Mutating an antibody Fv against a phosphomannomutase surface

The chemical problem at this site was to match greasy and charged side chains lying close together. The target, phosphomannomutase from Lacipirellula parvula (possibly a single domain of it), offered strand backbone, a helical face mixing small hydrophobic residues with glutamates, and a stretch rich in histidine and arginine. All structures and binding effects described here were computed, and none was measured.

Target sequence: MNAAVATYSVPRTFAELPYTHSWLQICQHAERLGRAEITEFDTNLEGTWLRFECDGYQFSVGECGSRVQLTVNDSDCRAELLVEVTEHFAALLAPHMRHC

Starting Fv: VH: QVQLQESGAEVMKPGASVKISCKATGYTLTDDDMEWVKQRPGHGLEWIGEIDPGDGDTYYNEKFKGKATFTADTSSNTAYMQLSSLTSEDSAVYYCARRESLTLYWGQGTTLTVSS VL: DIELTQSPATLSVTPGDSVSLSCRASQSVGINLHWYQQKSHESPRLLIKYTSILLSGIPSRFSGSGSGTDFTLSINSVETEDFGMYFCQQYNFENNTFGGGTKLEIK

Co-folded model of the target and the binder:
Amino acid sequence: MNAAVATYSVPRTFAELPYTHSWLQICQHAERLGRAEITEFDTNLEGTWLRFECDGYQFSVGECGSRVQLTVNDSDCRAELLVEVTEHFAALLAPHMRHC
Amino acid sequence: QVQLQESGAEVMKPGASVKISCKATGYTLTDDDMEWVKQRPGHGLEWIGEIDPGDGDTYYNEKFKGKATFTADTSSNTAYMQLSSLTSEDSAVYYCARRESLTLYWGQGTTLTVSS
Amino acid sequence: DIELTQSPATLSVTPGDSVSLSCRASQSVGINLHWYQQKSHESPRLLIKYTSILLSGIPSRFSGSGSGTDFTLSINSVETEDFGMYFCQQYNFENNTFGGGTKLEIK
């Protein structure tokens, strides 16, 4: 990984999920990720997104067409945390996944 | 120990139907979706579709609509796939696979041979 | 639908060699790319989930890397028990997709 050399501390998209629930439900569900702290929720002409911090990383849940993208700042986030976040939101948003 | 036990090998005539069973042990069938996959030499692994055993909802690869029908019996913890109007193109190994989150845990496979 | 393309179709190697197997997705799958081993007359066995997480009991000579559309399974110092087929798989909350496989064979 050459994050510093990449010059683009751009969000790293690590998953896409179905957009099947309201943003209120998505925000409430983010709060149930026990180590997460919501840092921003915003809506403008370009879309809606939710940002939260977890284990020292900044995550974003953002509108992208008919789907929702999960992104993280691109510093050294471990794969296990990305999986945990993916599975957490999939439990709400993915109608073909194991139902919670 | 989670296990998927499929029914034994089948030899069938063209035009017949066959029903392959997939008995789950070590977990409750309704906890996860069940996937069905066809494997032939030269064709790799082909996803047939899936069933949610909890509500009976099924989703089929368009290629297999009308060929495959999925059911589940929660009282016996067993999923089923029926293949109809068999042809030689249906000769393959068929797998059931538990989808836990995004990954698959496979049964041992059922070899189906369709010959005249 | 997402297509997964594996290359090469066949790798012929001597035990002790290190190898890399490629899986390319037609569109981004994020980290949601998984690797299976299938030995002759057996069902597939999950080796690596979510690009890089080794399952318990899988030897540390196996590793995975990549993201988005380009993924690699690496085997450092191949052992005789490693020969067989390797498949990549993705599930995008609608469809399962499999790569065509890479056969790892002796010599």
């Amino acid at each position: 990984m050459n994050a510093a050399v990449a010059t683009y501390s751009v969000p790293r998209t690590f998953a896409e999920l179905p957009y099947t629930h309201s943003w209120l439900q998505i925000c409430q569900h983010a709060e149930r990720l026990g180590r997460a702290e919501i840092t921003e929720f915003d809506t403008n002409l370009e879309g809606t997104w939710l940002r939260f911090e977890c284990d020292g990383y900044q995550f974003s849940v953002g509108e992208c067409g008919s789907r929702v993208q999960l992104t993280v700042n691109d510093s050294d986030c471990r794969a296990e945390l990305l999986v945990e976040v993916t599975e957490h939101f999939a439990a709400l948003l993915a109608p073909h996944m194991r139902h919670c | 120990q989670v296990q998927l036990q499929e029914s034994g090998a089948e030899v069938m005539k063209p035009g017949a139907s066959v029903k392959i069973s997939c008995k789950a042990t070590g977990y409750t069938l309704t906890d996860d979706d069940m996937e069905w996959v066809k494997q032939r030499p030269g064709h790799g692994l082909e996803w047939i579709g899936e069933i949610d055993p909890g509500d009976g909802d099924t989703y089929y690869n368009e290629k297999f609509k009308g060929k495959a029908t999925f059911t589940a019996d929660t009282s016996s913890n067993t999923a089923y796939m029926q293949l109809s109007s068999l042809t030689s193109e249906d000769s393959a190994v068929y797998y059931c696979a538990r989808r836990e989150s995004l990954t698959l845990y496979w049964g041992q496979g059922t070899t189906l041979t369709v010959s005249s | 639908d997402i297509e997964l393309t594996q290359s090469p179709a066949t790798l012929s190697v001597t035990p002790g060699d290190s190898v890399s197997l490629s899986c390319r997705a037609s569109q981004s799958v994020g980290i949601n790319l998984h690797w299976y081993q299938q030995k002759s007359h057996e069902s597939p066995r999950l080796l690596i989930k979510y690009t890089s997480i080794l399952l318990s009991g899988i030897p540390s000579r196996f590793s995975g890397s990549g993201s988005g559309t380009d993924f690699t399974l690496s085997i450092n110092s191949v052992e005789t028990e490693d020969f067989g087929m390797y498949f990549c798989q993705q599930y995008n909350f609608e469809n399962n997709t499999f790569g065509g496989g890479t056969k790892l064979e002796i010599k």

Numbering runs sequentially along each chain, with no antibody scheme applied. Residues marked heavy or light belong to the binder, and all others to the target. Each round mutated the template, meaning the best design so far, and was judged against it.

At the start, light I31 lay against F14 and L82, light Y50 and light I53 met the helix around V83, and light F93 touched L17, P18, A90 and A94. Light N92 made a backbone hydrogen bond to R67, while heavy S101 touched and hydrogen-bonded to E87.

Round 1. Mutating heavy R to V at position 99, in CDR-H3, was predicted to weaken binding. The arginine had only grazed M97, and valine made no lasting contact. Heavy S101 also stopped resting against E87. So little direct contact was lost that the arginine may have mattered more for holding its loop in shape.

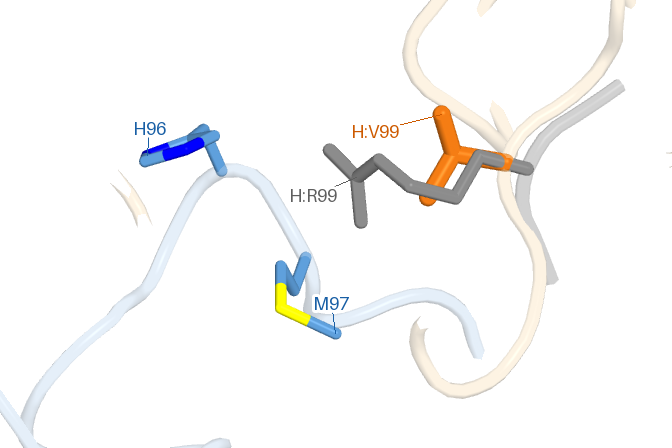
Heavy R to V at position 99 near H96 and M97, with the old side chain in gray, the new one in orange and target residues in blue. The close-ups each come from a single predicted structure, whose polar contacts are dashed; a bond that most other predictions lack is treated as absent in the text.

Round 2. Light Y to K at position 50, in CDR-L2, was far inferior by the score. Tyrosine had lain against V83 while hydrogen-bonding to E87, and with lysine the model could not place the binder reliably. A positive charge might seem suited to a glutamate, but a flexible chain probably could not replace a ring that served both residues.

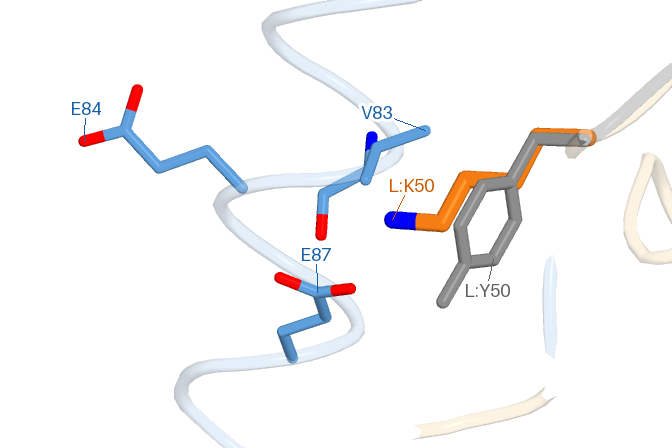
Light Y to K at position 50, laid onto the earlier design's pose, with V83, E84 and E87.

Round 3. Heavy E to L at position 50, in CDR-H2, left predicted binding about the same. Neither residue held a contact with the target, so removing the charge broke no interaction there. Elsewhere, light I31 gained contact with V83 and heavy S101 eased away from E87. The template stayed.

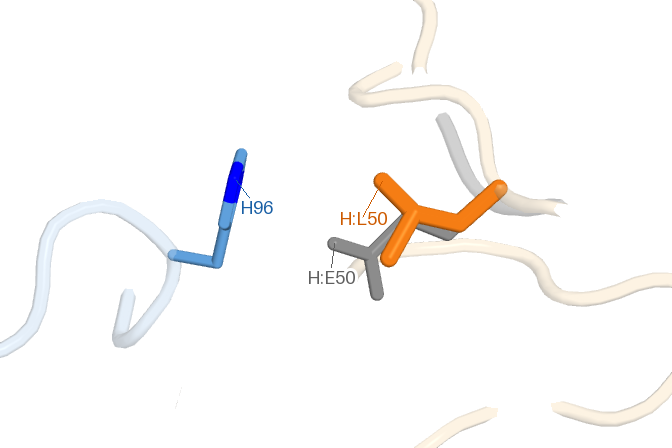
Heavy E to L at position 50, shown with H96.

Round 4. With light Y to W at position 91, in CDR-L3, the design was about as likely to bind, by the model. Tyrosine had touched M97, whereas the larger indole found no steady partner, and heavy S101 again loosened from E87. Neither contact appeared to carry much weight.

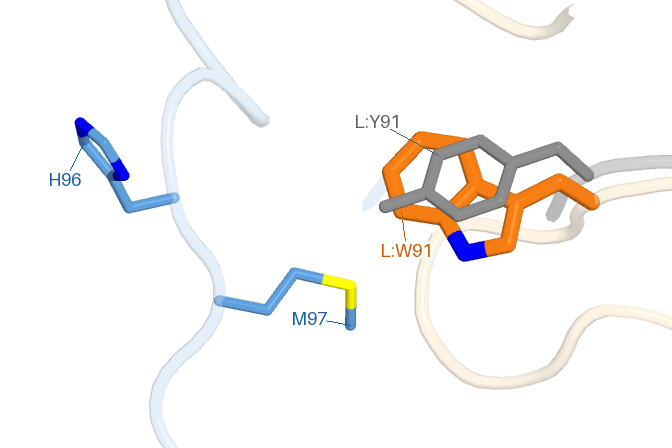
Light Y to W at position 91, beside H96 and M97.

Round 5. Light I to T at position 31, in CDR-L1, was predicted to bind far worse. Isoleucine had leaned on F14 and L82 and formed a backbone-to-backbone hydrogen bond with F14. The threonine variant had no dependable pose. Threonine has the same backbone groups, so the shorter side chain was a plausible cause.

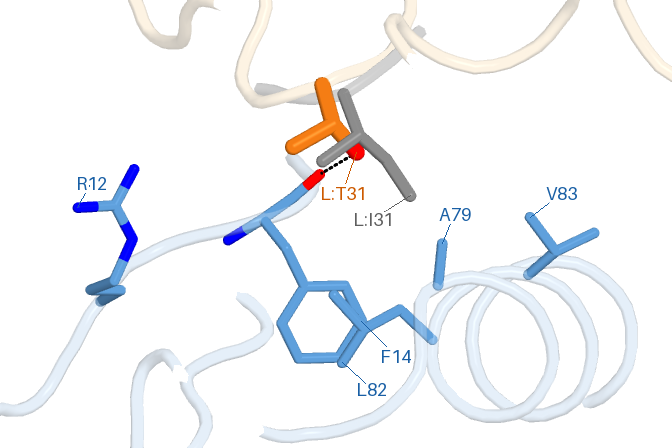
Light I to T at position 31, among R12, F14, A79, L82 and V83.

Round 6. Changing light Y to R at position 50 made the design far less likely to bind, by the model. Arginine offers a flat group and hydrogen-bond donors, yet its variant, like the lysine one, could not be positioned with confidence. Both results suggested that V83 and E87 were better served by a neutral aromatic ring with a hydroxyl than by a long cation.

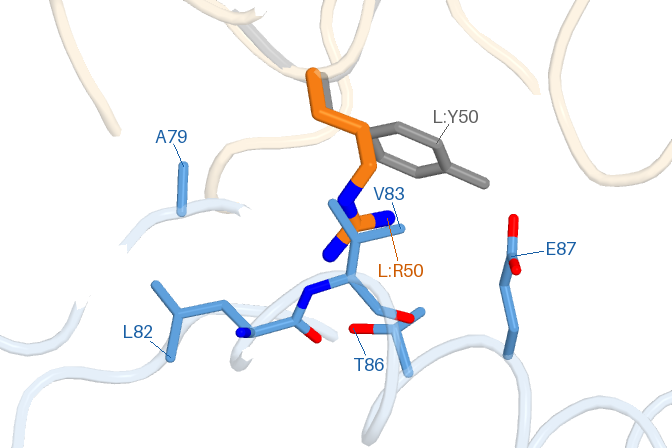
Light Y to R at position 50, laid onto the earlier design's pose, with V83, T86 and E87.

Round 7. Light F to V at position 93, in CDR-L3, came out about level by the score. The ring had reached L17, P18, A90 and A94, while valine touched P18 and L93 in a shifted pose. Heavy D52 met P95, heavy L102 met A90 and light I31 met V83, though heavy S101 loosened from E87. The new contacts may have offset the lost ring.

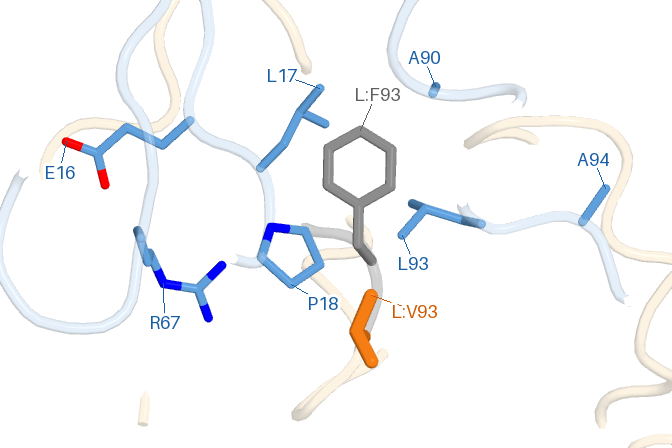
Light F to V at position 93, with L17, P18, A90, L93 and A94.

Round 8. Light N to L at position 32, in CDR-L1, was predicted to strengthen binding. Asparagine had only brushed F14, A15 and T86, whereas leucine settled against A15. An alanine methyl group offers an amide no hydrogen bond, so a nonpolar side chain of similar size probably fitted better. Heavy S101 no longer rested on E87, but this design became the template.

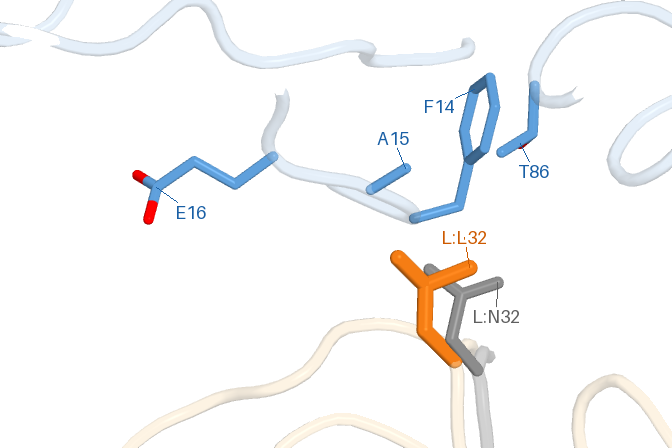
Light N to L at position 32, near F14, A15, E16 and T86.

Round 9. Light G to F at position 30, also in CDR-L1, was superior by the score. Glycine had scarcely reached T13, F14 and A15, while phenylalanine spread along those residues and E16. The ring likely covered strand surface that had been left open. Light I53 picked up contact with V83, and light I31 lost L82. The mutation was carried forward.

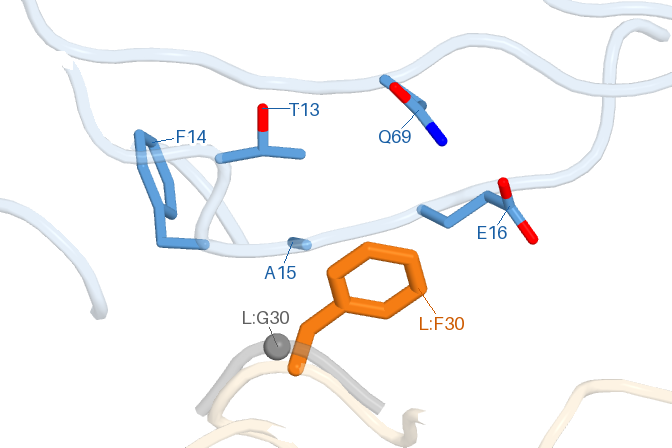
Light G to F at position 30, with T13, F14, A15, E16 and Q69.

Round 10. Two mutations, heavy Y to H at position 59 and light N to W at position 95, together left predicted binding essentially unchanged. In CDR-H2, histidine did not keep the tyrosine's contact with H99. In CDR-L3, neither asparagine nor tryptophan engaged the target steadily, so the extra bulk found no partner. Neither mutation was kept.

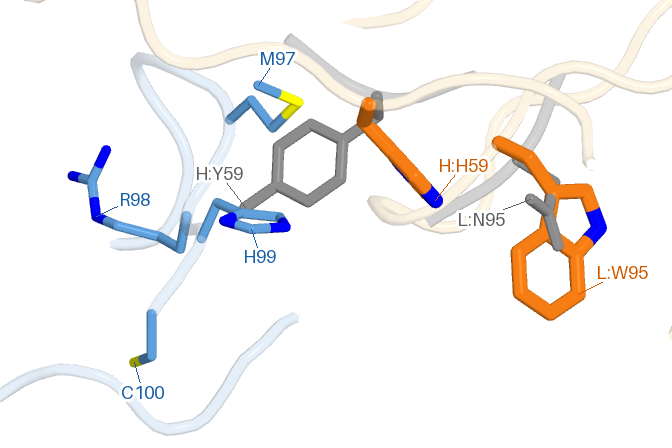
Heavy Y to H at position 59 and light N to W at position 95, with M97, R98, H99 and C100.

Round 11. Light I to V at position 31 was predicted to weaken binding greatly. Valine retained both the backbone hydrogen bond and the contact with F14, so the contacts did not explain the drop. Valine and threonine are both a carbon shorter than isoleucine, which hinted that reach mattered here.

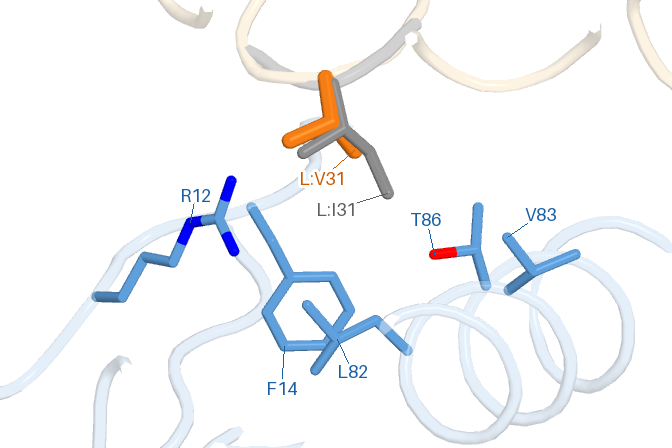
Light I to V at position 31, among R12, F14, L82, V83 and T86.

Round 12. For heavy Y to V at position 59, the model saw no real change in the likelihood of binding. Valine gave up the contact with H99 and made no other. As with histidine, the tyrosine at this position appeared dispensable.

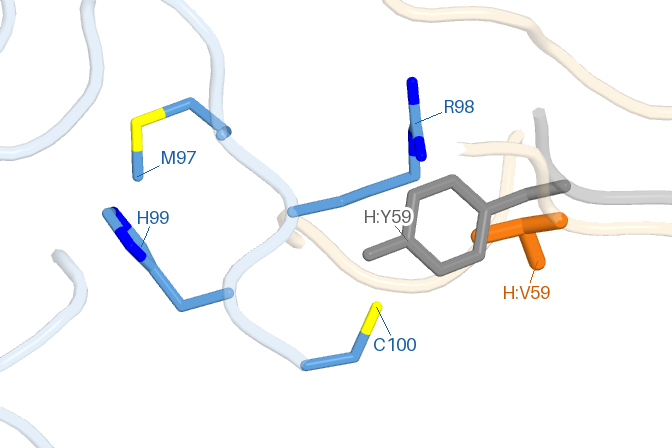
Heavy Y to V at position 59, shown with M97, R98, H99 and C100.

Round 13. Heavy D to Q at position 33, in CDR-H1, was predicted to bind about equally well. Aspartate had lain against H96 and hydrogen-bonded to it and to the M97 backbone, whereas glutamine only skimmed P95. Heavy D52 also lost H96. These polar contacts may have been worth little more than the bonds to water they replaced.

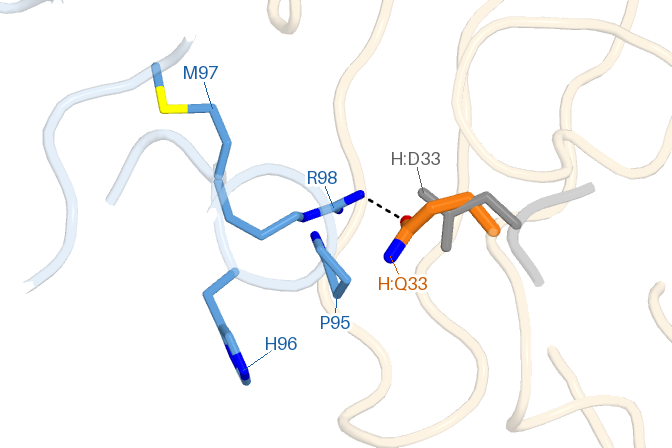
Heavy D to Q at position 33, near P95, H96, M97 and R98.

Round 14. Heavy D to Y at position 55, combined with heavy Y to S at position 59, was predicted to bind better and became the template. Aspartate had made no steady contact, but the new tyrosine lay against H99, which serine no longer reached. Heavy D33 and heavy D52 exchanged their packing with H96 for salt bridges to R98, and heavy D52 also met P95. Light F93 lost A94. This round alone could not divide the credit between the two CDR-H2 mutations.

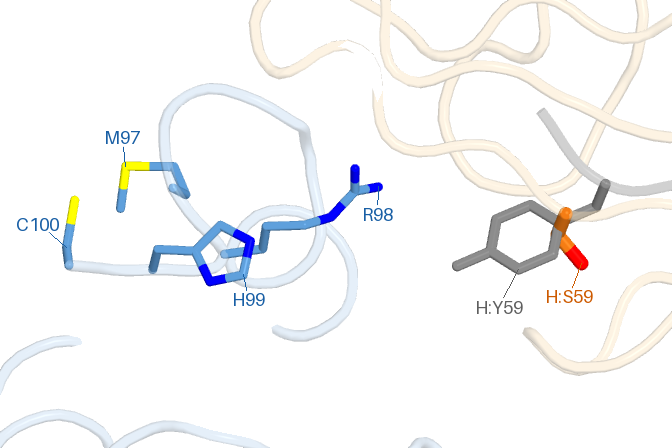
Heavy Y to S at position 59, with M97, R98, H99 and C100.

Round 15. Light I to E at position 31 was neither superior nor inferior by the score, and the template kept isoleucine. Glutamate preserved the contact and backbone bond with F14 and added a salt bridge to R12, while light F30 reached Q69. The position therefore did not strictly need a hydrophobic residue. Length, perhaps helped by the charge pair, may have given glutamate what valine and threonine lacked.

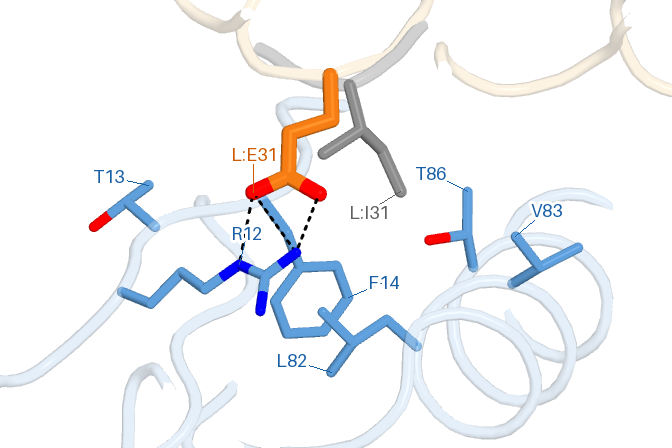
Light I to E at position 31, with R12, T13, F14, L82 and V83.

Round 16. Reverting heavy Y to D at position 55 made the design less likely to bind, by the model. The H99 contact disappeared, heavy D33 traded its R98 salt bridge for contact with H96, and heavy D52 left P95. A backbone hydrogen bond from heavy T30 to R98, contact between heavy L102 and M97, and relief of a like-charge approach between heavy R99 and R98 did not compensate. Since heavy S59 remained, this isolated the tyrosine as a contributor, probably through its hold on H99.

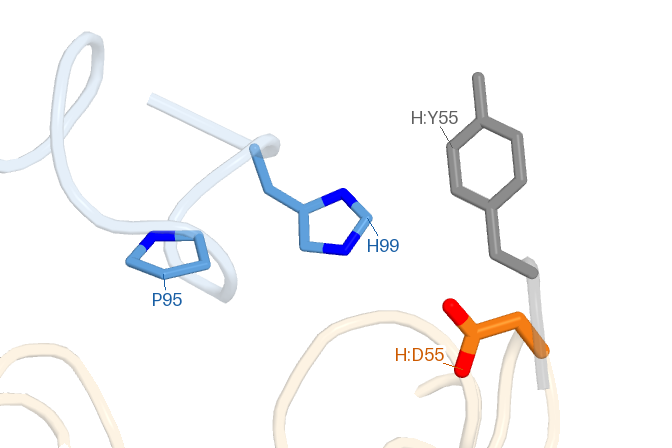
Heavy Y to D at position 55, beside P95 and H99.

Round 17. Pairing heavy Y to N at position 55 with light L to P at position 32 was far inferior by the score. The mutations removed the side chains that had met H99 and A15, and no trustworthy pose emerged. Proline could also have distorted CDR-L1 beside its backbone bond to F14, but the two effects could not be separated.

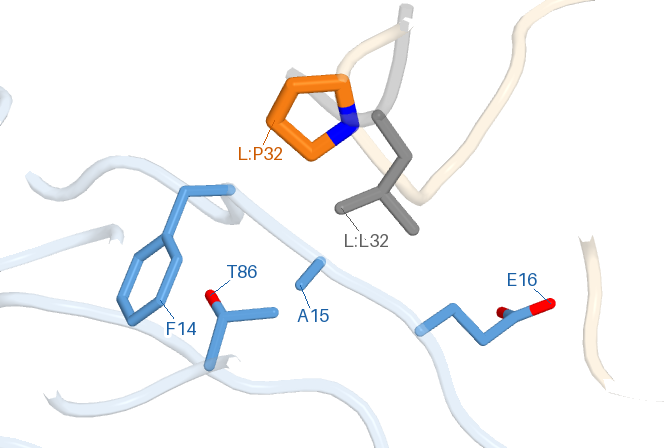
Light L to P at position 32, laid onto the earlier design's pose, with F14, A15, E16 and T86.

Round 18. Light L to D at position 32 was predicted to bind much worse. Leucine had sat against A15, while aspartate only grazed F14, A15, E16 and T86, and the pose moved. A carboxylate was probably costly to bury beside a nonpolar patch and the acidic E16. This agreed with the model's earlier preference for leucine over asparagine.

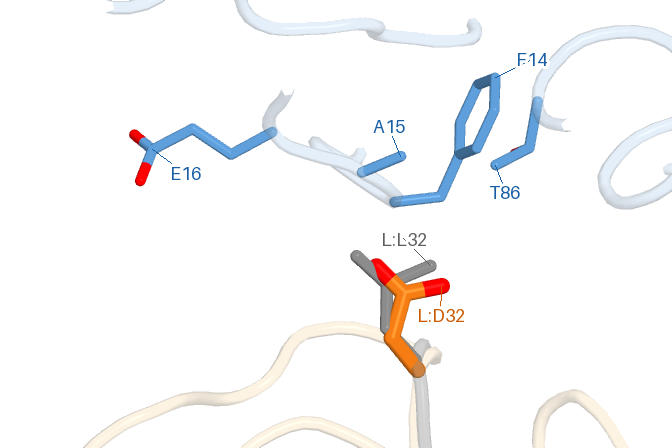
Light L to D at position 32, near F14, A15, E16 and T86.

The best design overall was the template from round 14, carrying light F30, light L32, heavy Y55 and heavy S59. It was predicted to bind far better than the starting Fv, and its interface was modelled with confidence.

Final Fv: VH: QVQLQESGAEVMKPGASVKISCKATGYTLTDDDMEWVKQRPGHGLEWIGEIDPGYGDTSYNEKFKGKATFTADTSSNTAYMQLSSLTSEDSAVYYCARRESLTLYWGQGTTLTVSS VL: DIELTQSPATLSVTPGDSVSLSCRASQSVFILLHWYQQKSHESPRLLIKYTSILLSGIPSRFSGSGSGTDFTLSINSVETEDFGMYFCQQYNFENNTFGGGTKLEIK

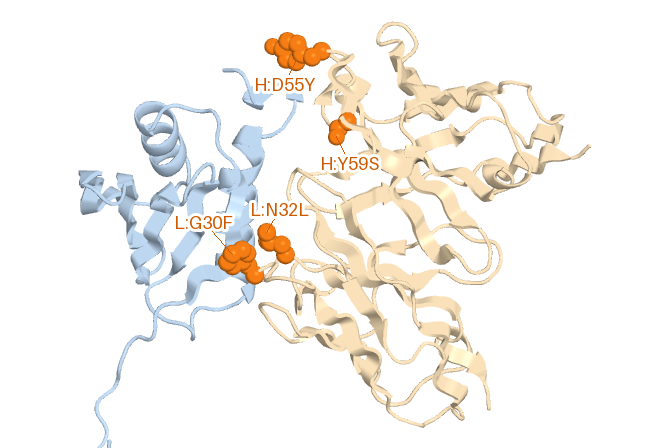
The whole final complex, with the target in pale blue, the binder in pale orange and side chains that differ from the start as orange spheres.

The predictions favored a binder that covered the strand from T13 to E16 with CDR-L1. That meant an aromatic ring at light 30, leucine against A15 at light 32, and isoleucine or glutamate at light 31, bonded through its backbone to F14. On the helix they favored tyrosine at light 50, serving both V83 and E87. Light I53 against A79, E80 and V83, a light K49 salt bridge to E87 and the light N92 bond to R67 accompanied it, but were never varied.

On the heavy chain, the predictions favored tyrosine at position 55 against H99, with heavy D33 and heavy D52 pairing with R98. They also preferred arginine to valine at heavy 99 in the starting design, although that arginine ended up close to the like charge of R98. Heavy 50 and 59 and light 91 and 93 tolerated the substitutions tried. The changes to avoid, by the model, were lysine or arginine at light 50, valine or threonine at light 31, and aspartate at light 32 or heavy 55.